User: The target is a bacterial UPF0033 domain-containing protein, and the binder is a nanobody. How does the starting design sit?

Target: MVEVDVRGLSCPIPVVKTKKAMEQNPGQTLAVLTDNETSRENVSRLAENWGYQVQVEKVAGGYRLLLTPNKS

Starting nanobody: QVQLVESGGGLVQAGGSLRLSCTASGRPISDYNVAWFRQAPGKERDRVSAISDSGLLTWYHDSVKGRFTISRDNAKNTVYLQMNSLKPEDTAVYYCAATDDDGLIYESEAEYWGQGTQVTVSS

Predicted structure:
């Protein structure tokens, strides 16, 4: 599982890093660590736009997003 | 400011193929994520397929998976939609749209649109 830590980063960097991780790891599940609502929302929208399913888990200090690529 | 022009639409029998082209001018297509949308008469415009600016991410609506292929040729400043095994329900005006925002290829957030090209699939 590929982990992407975007805590402490400002818009648009969380989306940029997540998109790069998606491009570099095709077909793999990503775990994205965020520390605010804006990053959670923007990373979720990015993932959904490219066909990933998003599971959000609230954790200490923010959110852990599990991005699962759809088959085929 | 980028301008987009679609081409390649037409009338085709069911089971046939067409290739749509979206050619950019004014700015390089490589700067943009590009999506194809379609709108049938009396229906809302739907996103059909998308390709990232790098070309490394693609997306397909379930209704076209396995039949349509999106690709880009940055040297020709063009994004293509290869449409195989066409069905009458694919009949629509097809639009290409572009944005340089990494998270945003929805209709409401695409900044640049082509004029549309008609695709008609007869039974």
């Amino acid at each position: 599982m590929v982990e992407v830590d975007v805590r402490g980063l400002s818009c648009p960097i969380p989306v940029v890093k997540t998109k790069k991780a998606m491009e570099q790891n095709p077909g793999q599940t990503l775990a994205v660590l965020t520390d605010n609502e804006t990053s959670r929302e923007n990373v979720s929208r990015l993932a959904e736009n490219w066909g990933y399913q998003v599971q959000v888990e609230k954790v200490a200090g923010g959110y852990r997003l599990l991005l699962t690529p759809n088959k085929s | 400011q980028v301008q987009l022009v679609e081409s390649g639409g037409g009338l085709v029998q069911a089971g046939g193929s067409l290739r749509l082209s979206c050619t950019a001018s004014g700015r390089p297509i490589s700067d943009y994520n590009v999506a194809w949308f379609r709108q049938a008469p009396g229906k809302e415009r739907d996103r059909v397929s998308a390709i990232s600016d790098s070309g490394l991410l693609t997306w397909y609506h379930d209704s076209v998976k396995g039949r349509f292929t999106i690709s880009r040729d940055n040297a020709k400043n063009t994004v293509y939609l290869q449409m195989n095994s066409l069905k009458p329900e694919d009949t629509a005006v097809y639009y290409c749209a572009a944005t340089d925002d990494d998270g945003l290829i929805y209709e409401s957030e695409a900044e640049y649109w082509g004029q549309g090209t008609q695709v008609t699939v007869s039974s």

Advisor: It rests against the target's helices, mainly through CDR2. Numbering each chain sequentially, binder Ala50, Ser52, Leu57 and Trp59 surround target Trp50. Binder Asp53 and Glu109 form salt bridges with target Lys19 and Arg45, respectively. All structures and outcomes here are predictions, unsupported by any experiment.

User: What does I51L/L57I do?

Advisor: The predicted effect is negative, so the start remains the incumbent, the best design so far. Binder Leu57 lies against target Lys19, Met22, Glu23 and Trp50. Isoleucine, which branches nearer the backbone, loses the lysine contact, a possible cause. Position 51 only grazes target Trp50 either way.

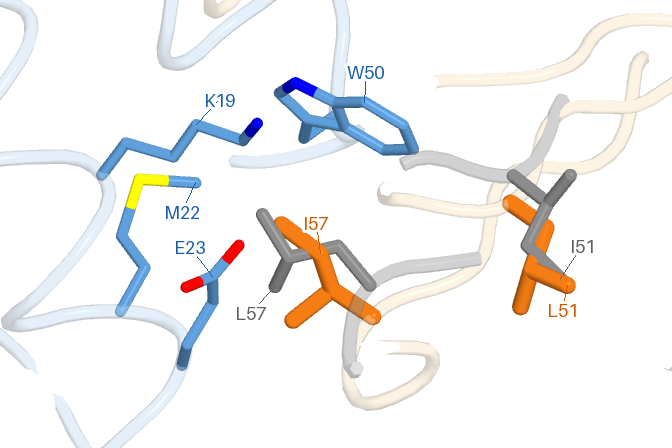
L57I/I51L near target Lys19, Met22, Glu23 and Trp50, with old side chains gray, new ones orange and target residues blue. Here and below, any dashes link polar atoms that lie close in one sampled model; only those that persist from model to model count as bonds in the text.

User: And L56G/E109D?

Advisor: This step has a negative predicted effect. Glycine removes the side chain resting on target Glu23, although binder Ser52 gains a hydrogen bond there. Asp109 keeps the bridge to target Arg45, so the lost packing is the more visible cost.

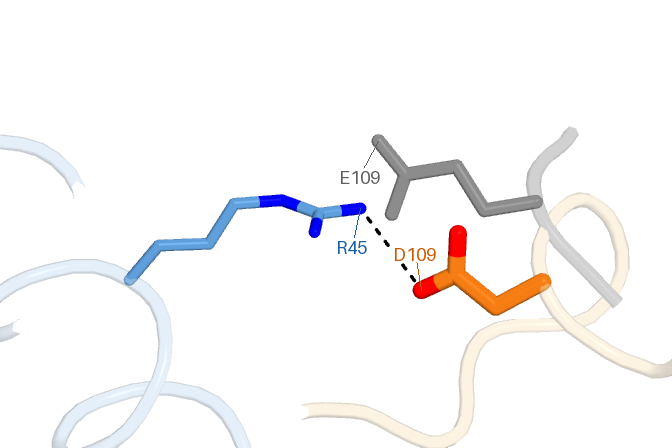
E109D beside target Arg45.

User: What about D102V/L104G/Y106R?

Advisor: The predicted effect is positive, and this becomes the incumbent. CDR3 positions that hardly met the target now engage it. Val102 settles against target Val15 and Val16, a nonpolar patch that plausibly suits it better than aspartate, and its backbone hydrogen-bonds to target Lys19. Arg106 lies along target Arg45, bridges to target Glu48 and hydrogen-bonds to target Asn49. Gly104 makes little contact but may help the loop turn.

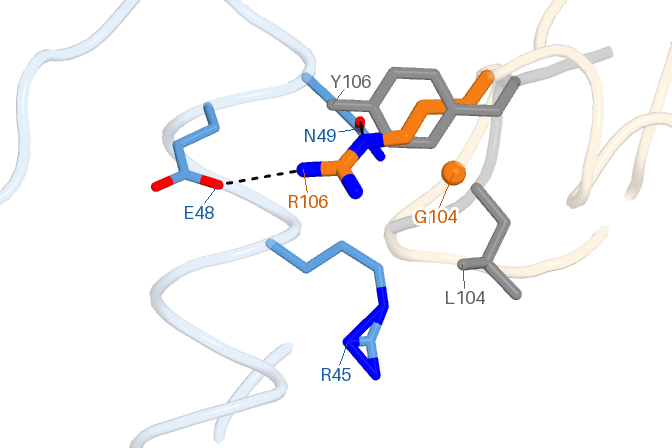
Y106R/L104G with target Arg45, Glu48 and Asn49.

User: How does L56I/E109D fare on that design?

Advisor: Its predicted effect is negative. Ile56 still meets target Glu23, but Asp109 loses the bridge to target Arg45, and both it and Arg106 lose hydrogen bonds to target Asn49. Aspartate's shorter reach may make this network harder to maintain.

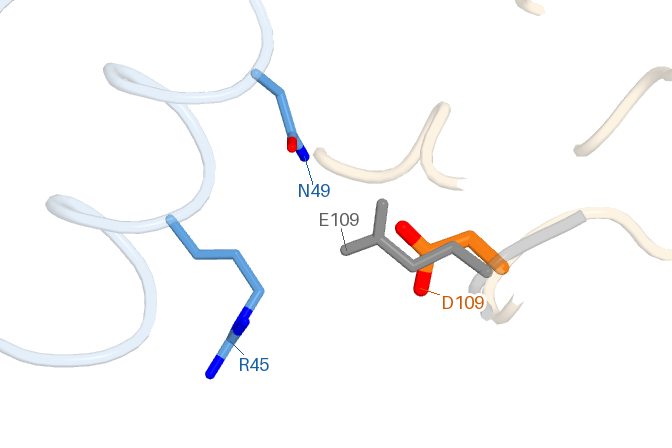
E109D near target Arg45 and Asn49.

User: And I51N/R106Y?

Advisor: The effect is predicted to be negative. Tyr106 still hydrogen-bonds to target Asn49 but gives up arginine's contacts with target Arg45 and Glu48. Binder Asn33 also comes away from target Trp50. Position 51 stays peripheral, though a polar residue there could unsettle the nanobody's own packing.

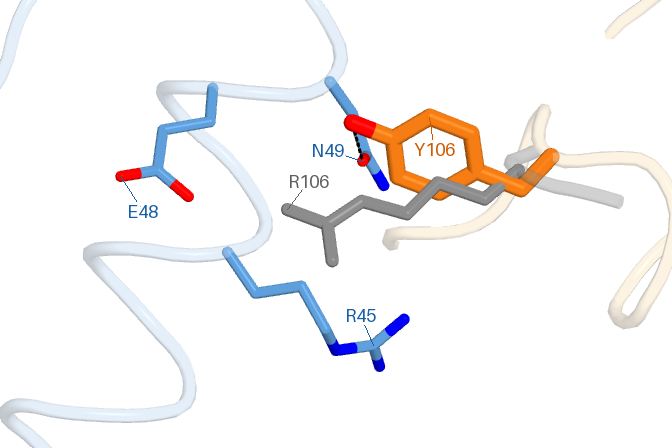
R106Y with target Arg45, Glu48 and Asn49.

User: What happens with S52G/E109K?

Advisor: The prediction shows a negative effect. Gly52 loses most of serine's contact with target Trp50. Lys109 keeps neither of glutamate's links to target Arg45 and Asn49, as might be expected when two positive charges face each other. The backbone bond from Val102 to target Lys19 goes too.

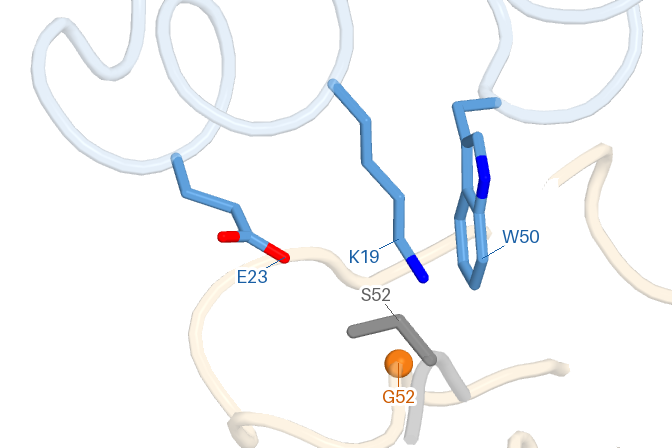
S52G near target Lys19, Glu23 and Trp50.

User: And L56R/L57I?

Advisor: The predicted effect is negative. Arg56 rests on target Glu23 as leucine does, with no salt bridge despite the opposite charges. Ile57 again falls short of target Lys19.

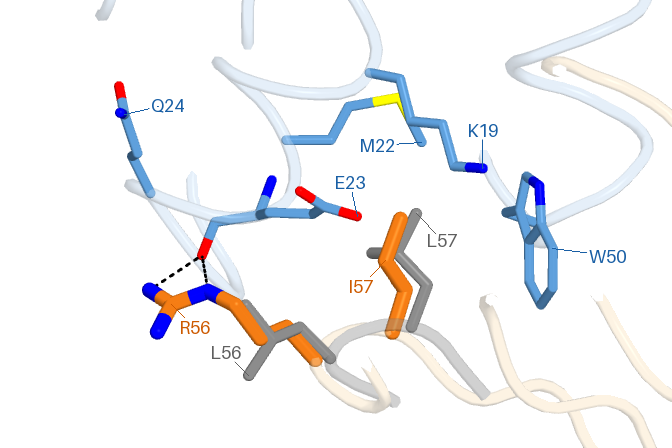
L57I/L56R with target Lys19, Met22, Glu23 and Trp50.

User: What does D53E/L57Q/T58I give?

Advisor: A strongly negative predicted effect. Gln57 hydrogen-bonds to the backbone of target Met22 but leaves target Lys19, and a polar amide may be a poor substitute for leucine here. Positions 53 and 58 keep their contacts, while Arg106 comes off target Arg45. These changes hardly explain so large a drop.

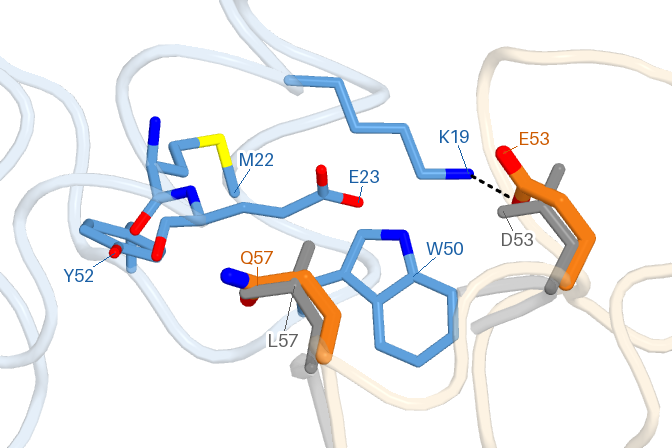
L57Q/D53E near target Lys19, Met22, Glu23 and Trp50.

User: How about D53Q/G103A?

Advisor: The predicted effect is positive, so both swaps carry forward. Gln53 trades the salt bridge with target Lys19 for a hydrogen bond and removes a like charge beside target Glu23. Ala103 keeps its backbone bond to target Asn49 and adds a methyl against target Leu46, while binder Asp101 gains a bridge to target Arg45. Either swap could be responsible.

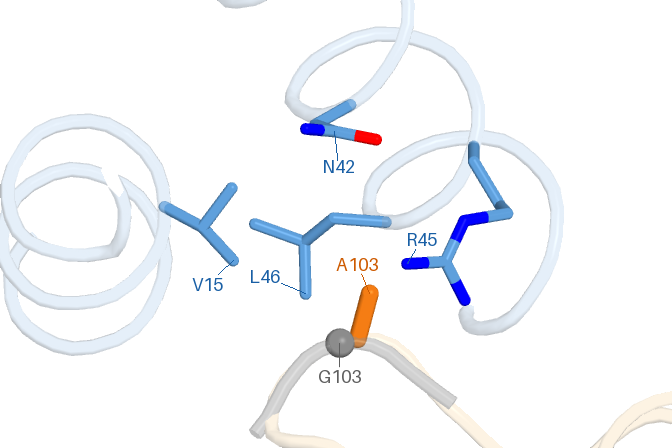
G103A with target Val15, Asn42, Arg45 and Leu46.

User: And L56W/V102I/R106Y?

Advisor: Together they have a strongly negative predicted effect. Trp56 finds no new partner, and Ile102 shifts from target Val16 toward target Lys19. Tyr106 leaves target Arg45, and Glu109 loses its bond to target Asn49. The cost may be spread across these changes.

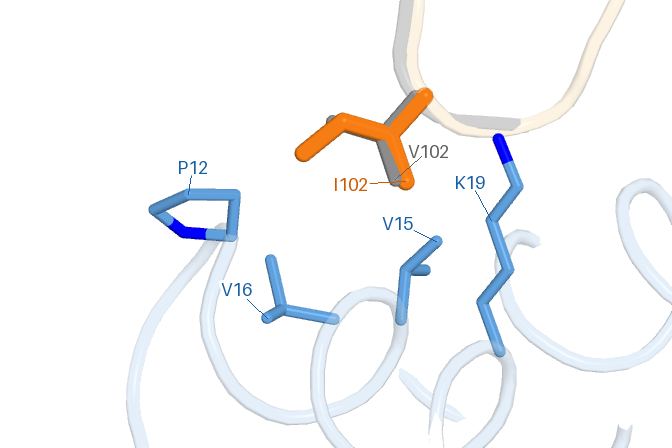
V102I near target Pro12, Val15, Val16 and Lys19.

User: What about Q53D/E109D?

Advisor: This step's predicted effect is negative. Asp53 restores both the bridge to target Lys19 and the like charge near target Glu23. Asp109 still bridges to target Arg45 but no longer lies against it or bonds to target Asn49, again suggesting that length matters.

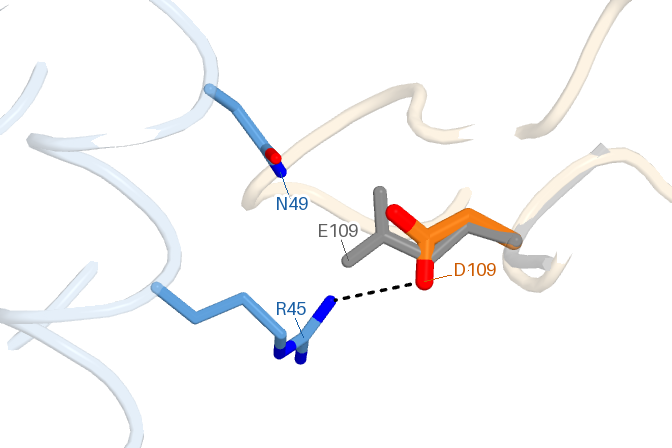
E109D beside target Arg45 and Asn49.

User: And Q53D/I105S?

Advisor: The predicted effect is positive, giving a new incumbent. Ser105 retains isoleucine's contact with target Trp50 and adds a hydrogen bond to the backbone of target Asn49. Asp53 makes the same trade as in the previous step. The new hydroxyl is a plausible source of the gain, though that swap is not tested alone.

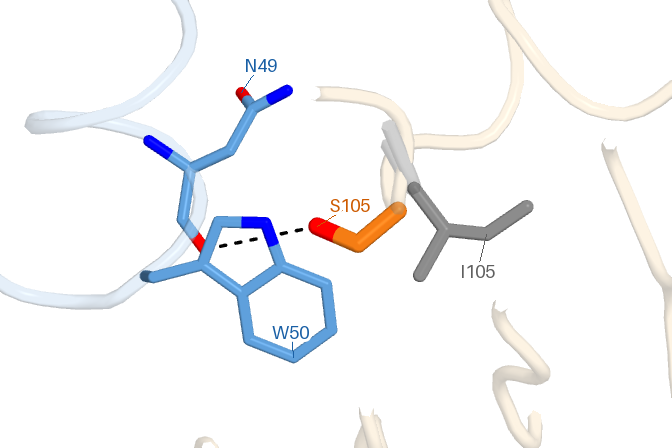
I105S with target Asn49 and Trp50.

User: What does W59L/R106E do?

Advisor: Its predicted effect is strongly negative. Leu59 still meets target Trp50 but offers less surface than tryptophan. Glu106 loses arginine's hydrogen bond and close contact with target Asn49, and might be repelled by target Glu48.

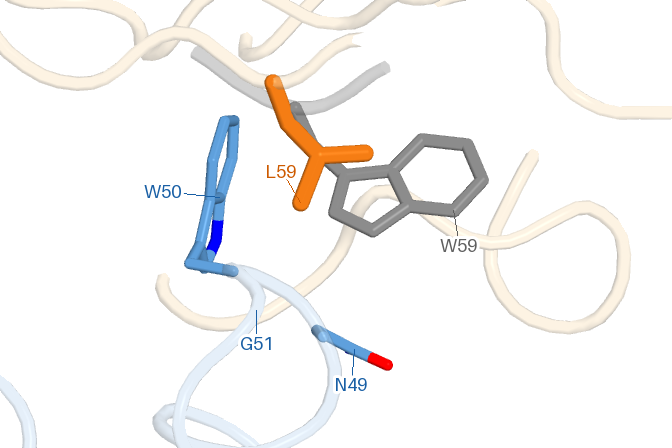
W59L near target Asn49, Trp50 and Gly51.

User: And A103T/S105I?

Advisor: A large negative effect is predicted. Thr103 leaves target Leu46 and hydrogen-bonds to target Arg45, which loses its bridge to binder Asp101. Ile105 gives up both the bond to target Asn49 and the contact with target Trp50. Small side chains seem to suit this stretch.

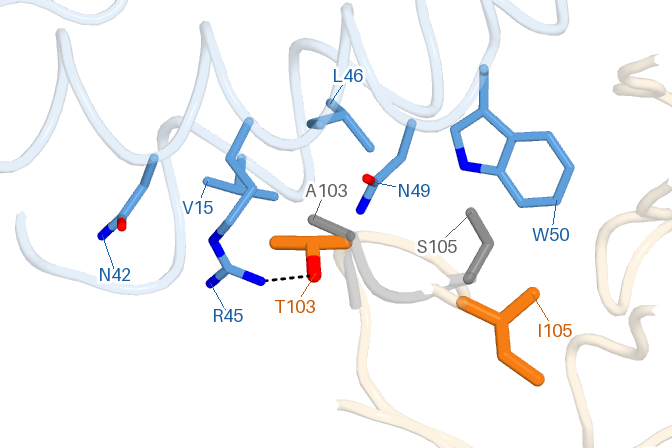
A103T/S105I with target Arg45, Leu46, Asn49 and Trp50.

User: How does A103G/G104L fare?

Advisor: The predicted effect is strongly negative. Leu104 reaches target Val15 and Asn42, but Gly103 loses all lasting contact, and binder Asp101, Val102 and Ser105 each lose a polar link. Moving the glycine appears to rearrange the loop.

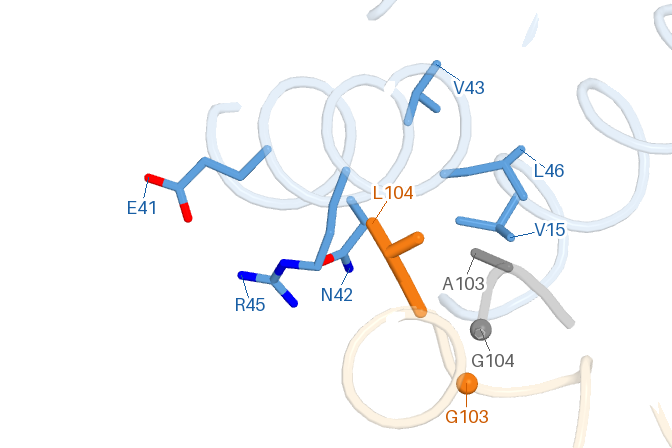
A103G/G104L near target Val15, Asn42, Arg45 and Leu46, with the old binder laid onto the new pose.

User: What about D101Q/A103V?

Advisor: Here the predicted effect is negative. Val103 keeps alanine's contacts and adds target Val15 and Arg45, but neutral Gln101 loses the salt bridge to that arginine. The extra packing may not repay this loss, or valine may itself crowd the site.

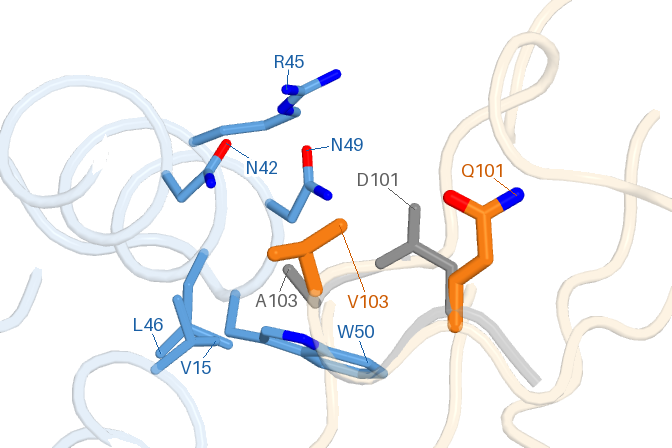
A103V/D101Q with target Val15, Arg45 and Leu46.

User: And A50L/W59M/V102Y?

Advisor: These swaps have a strongly negative predicted effect. Leu50 and Met59 still meet target Trp50, but binder Asn33 loses its packing there and Ala103 its backbone bond. Tyr102 leaves target Val15 and Lys19, and Ser105 loses its bond to target Asn49. Added bulk may be displacing the loop.

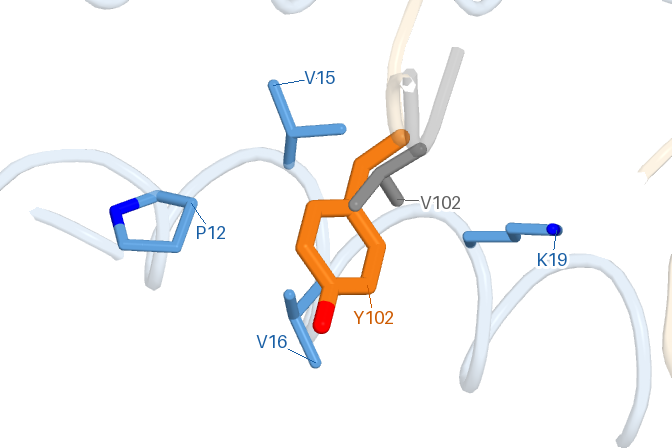
V102Y near target Pro12, Val15, Val16 and Lys19.

User: What happens with S54H/L57Y/V102Y?

Advisor: The effect is predicted to be strongly negative. His54 loses serine's hydrogen bond to target Glu23. Tyr57 gains one to target Tyr52 but leaves target Lys19, and Tyr102 again misses target Val15. The rings seem to fit less well than the smaller residues they replace.

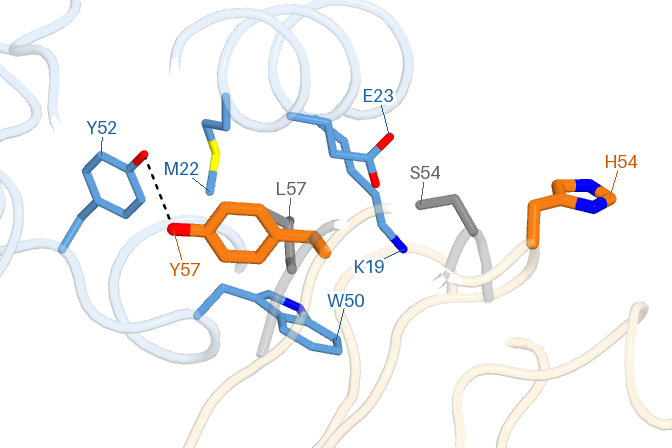
L57Y/S54H with target Lys19, Glu23, Trp50 and Tyr52.

User: Which design comes out best?

Advisor: The incumbent from the Q53D/I105S step, which is predicted to be far better than the start and has a confidently modelled interface. With position 53 back to aspartate, its net swaps are D102V/G103A/L104G/I105S/Y106R, all in CDR3.

Final nanobody: QVQLVESGGGLVQAGGSLRLSCTASGRPISDYNVAWFRQAPGKERDRVSAISDSGLLTWYHDSVKGRFTISRDNAKNTVYLQMNSLKPEDTAVYYCAATDDVAGSRESEAEYWGQGTQVTVSS

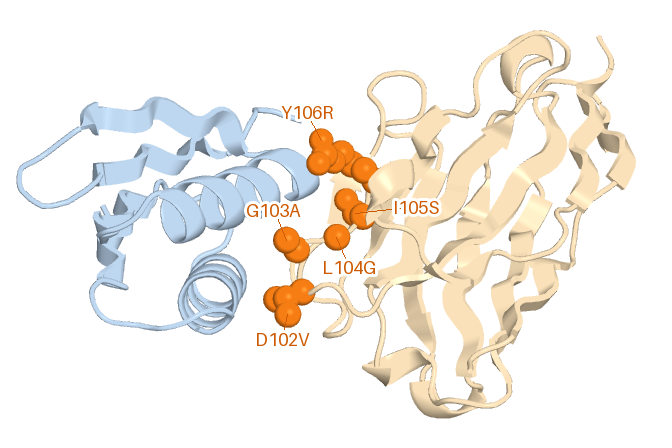
The final complex, with the target pale blue, the binder pale orange and side chains that differ from the start as orange spheres.

User: So what does this target want from a binder?

Advisor: The predictions favor enclosing target Trp50 with binder Asn33, Ala50, Ser52, Leu57 and Trp59, with the leucine also reaching target Lys19. Leu56 and Ser54 suit target Glu23, while either aspartate or glutamine at 53 can partner that lysine.

In CDR3, they favor compact residues: Val102 on target Val15 and Val16, Ala103 on target Leu46, a flexible Gly104, and Ser105 bonding to the backbone of target Asn49. Around these, acidic Asp101 and Glu109 hold target Arg45, and the long Arg106 reaches target Asn49.

They disfavor shortening or reversing the charge at 109, replacing Leu57 or Arg106, shrinking Trp59, and adding bulk at 102 through 105. Because the swaps always come in groups, each single-position preference remains an inference.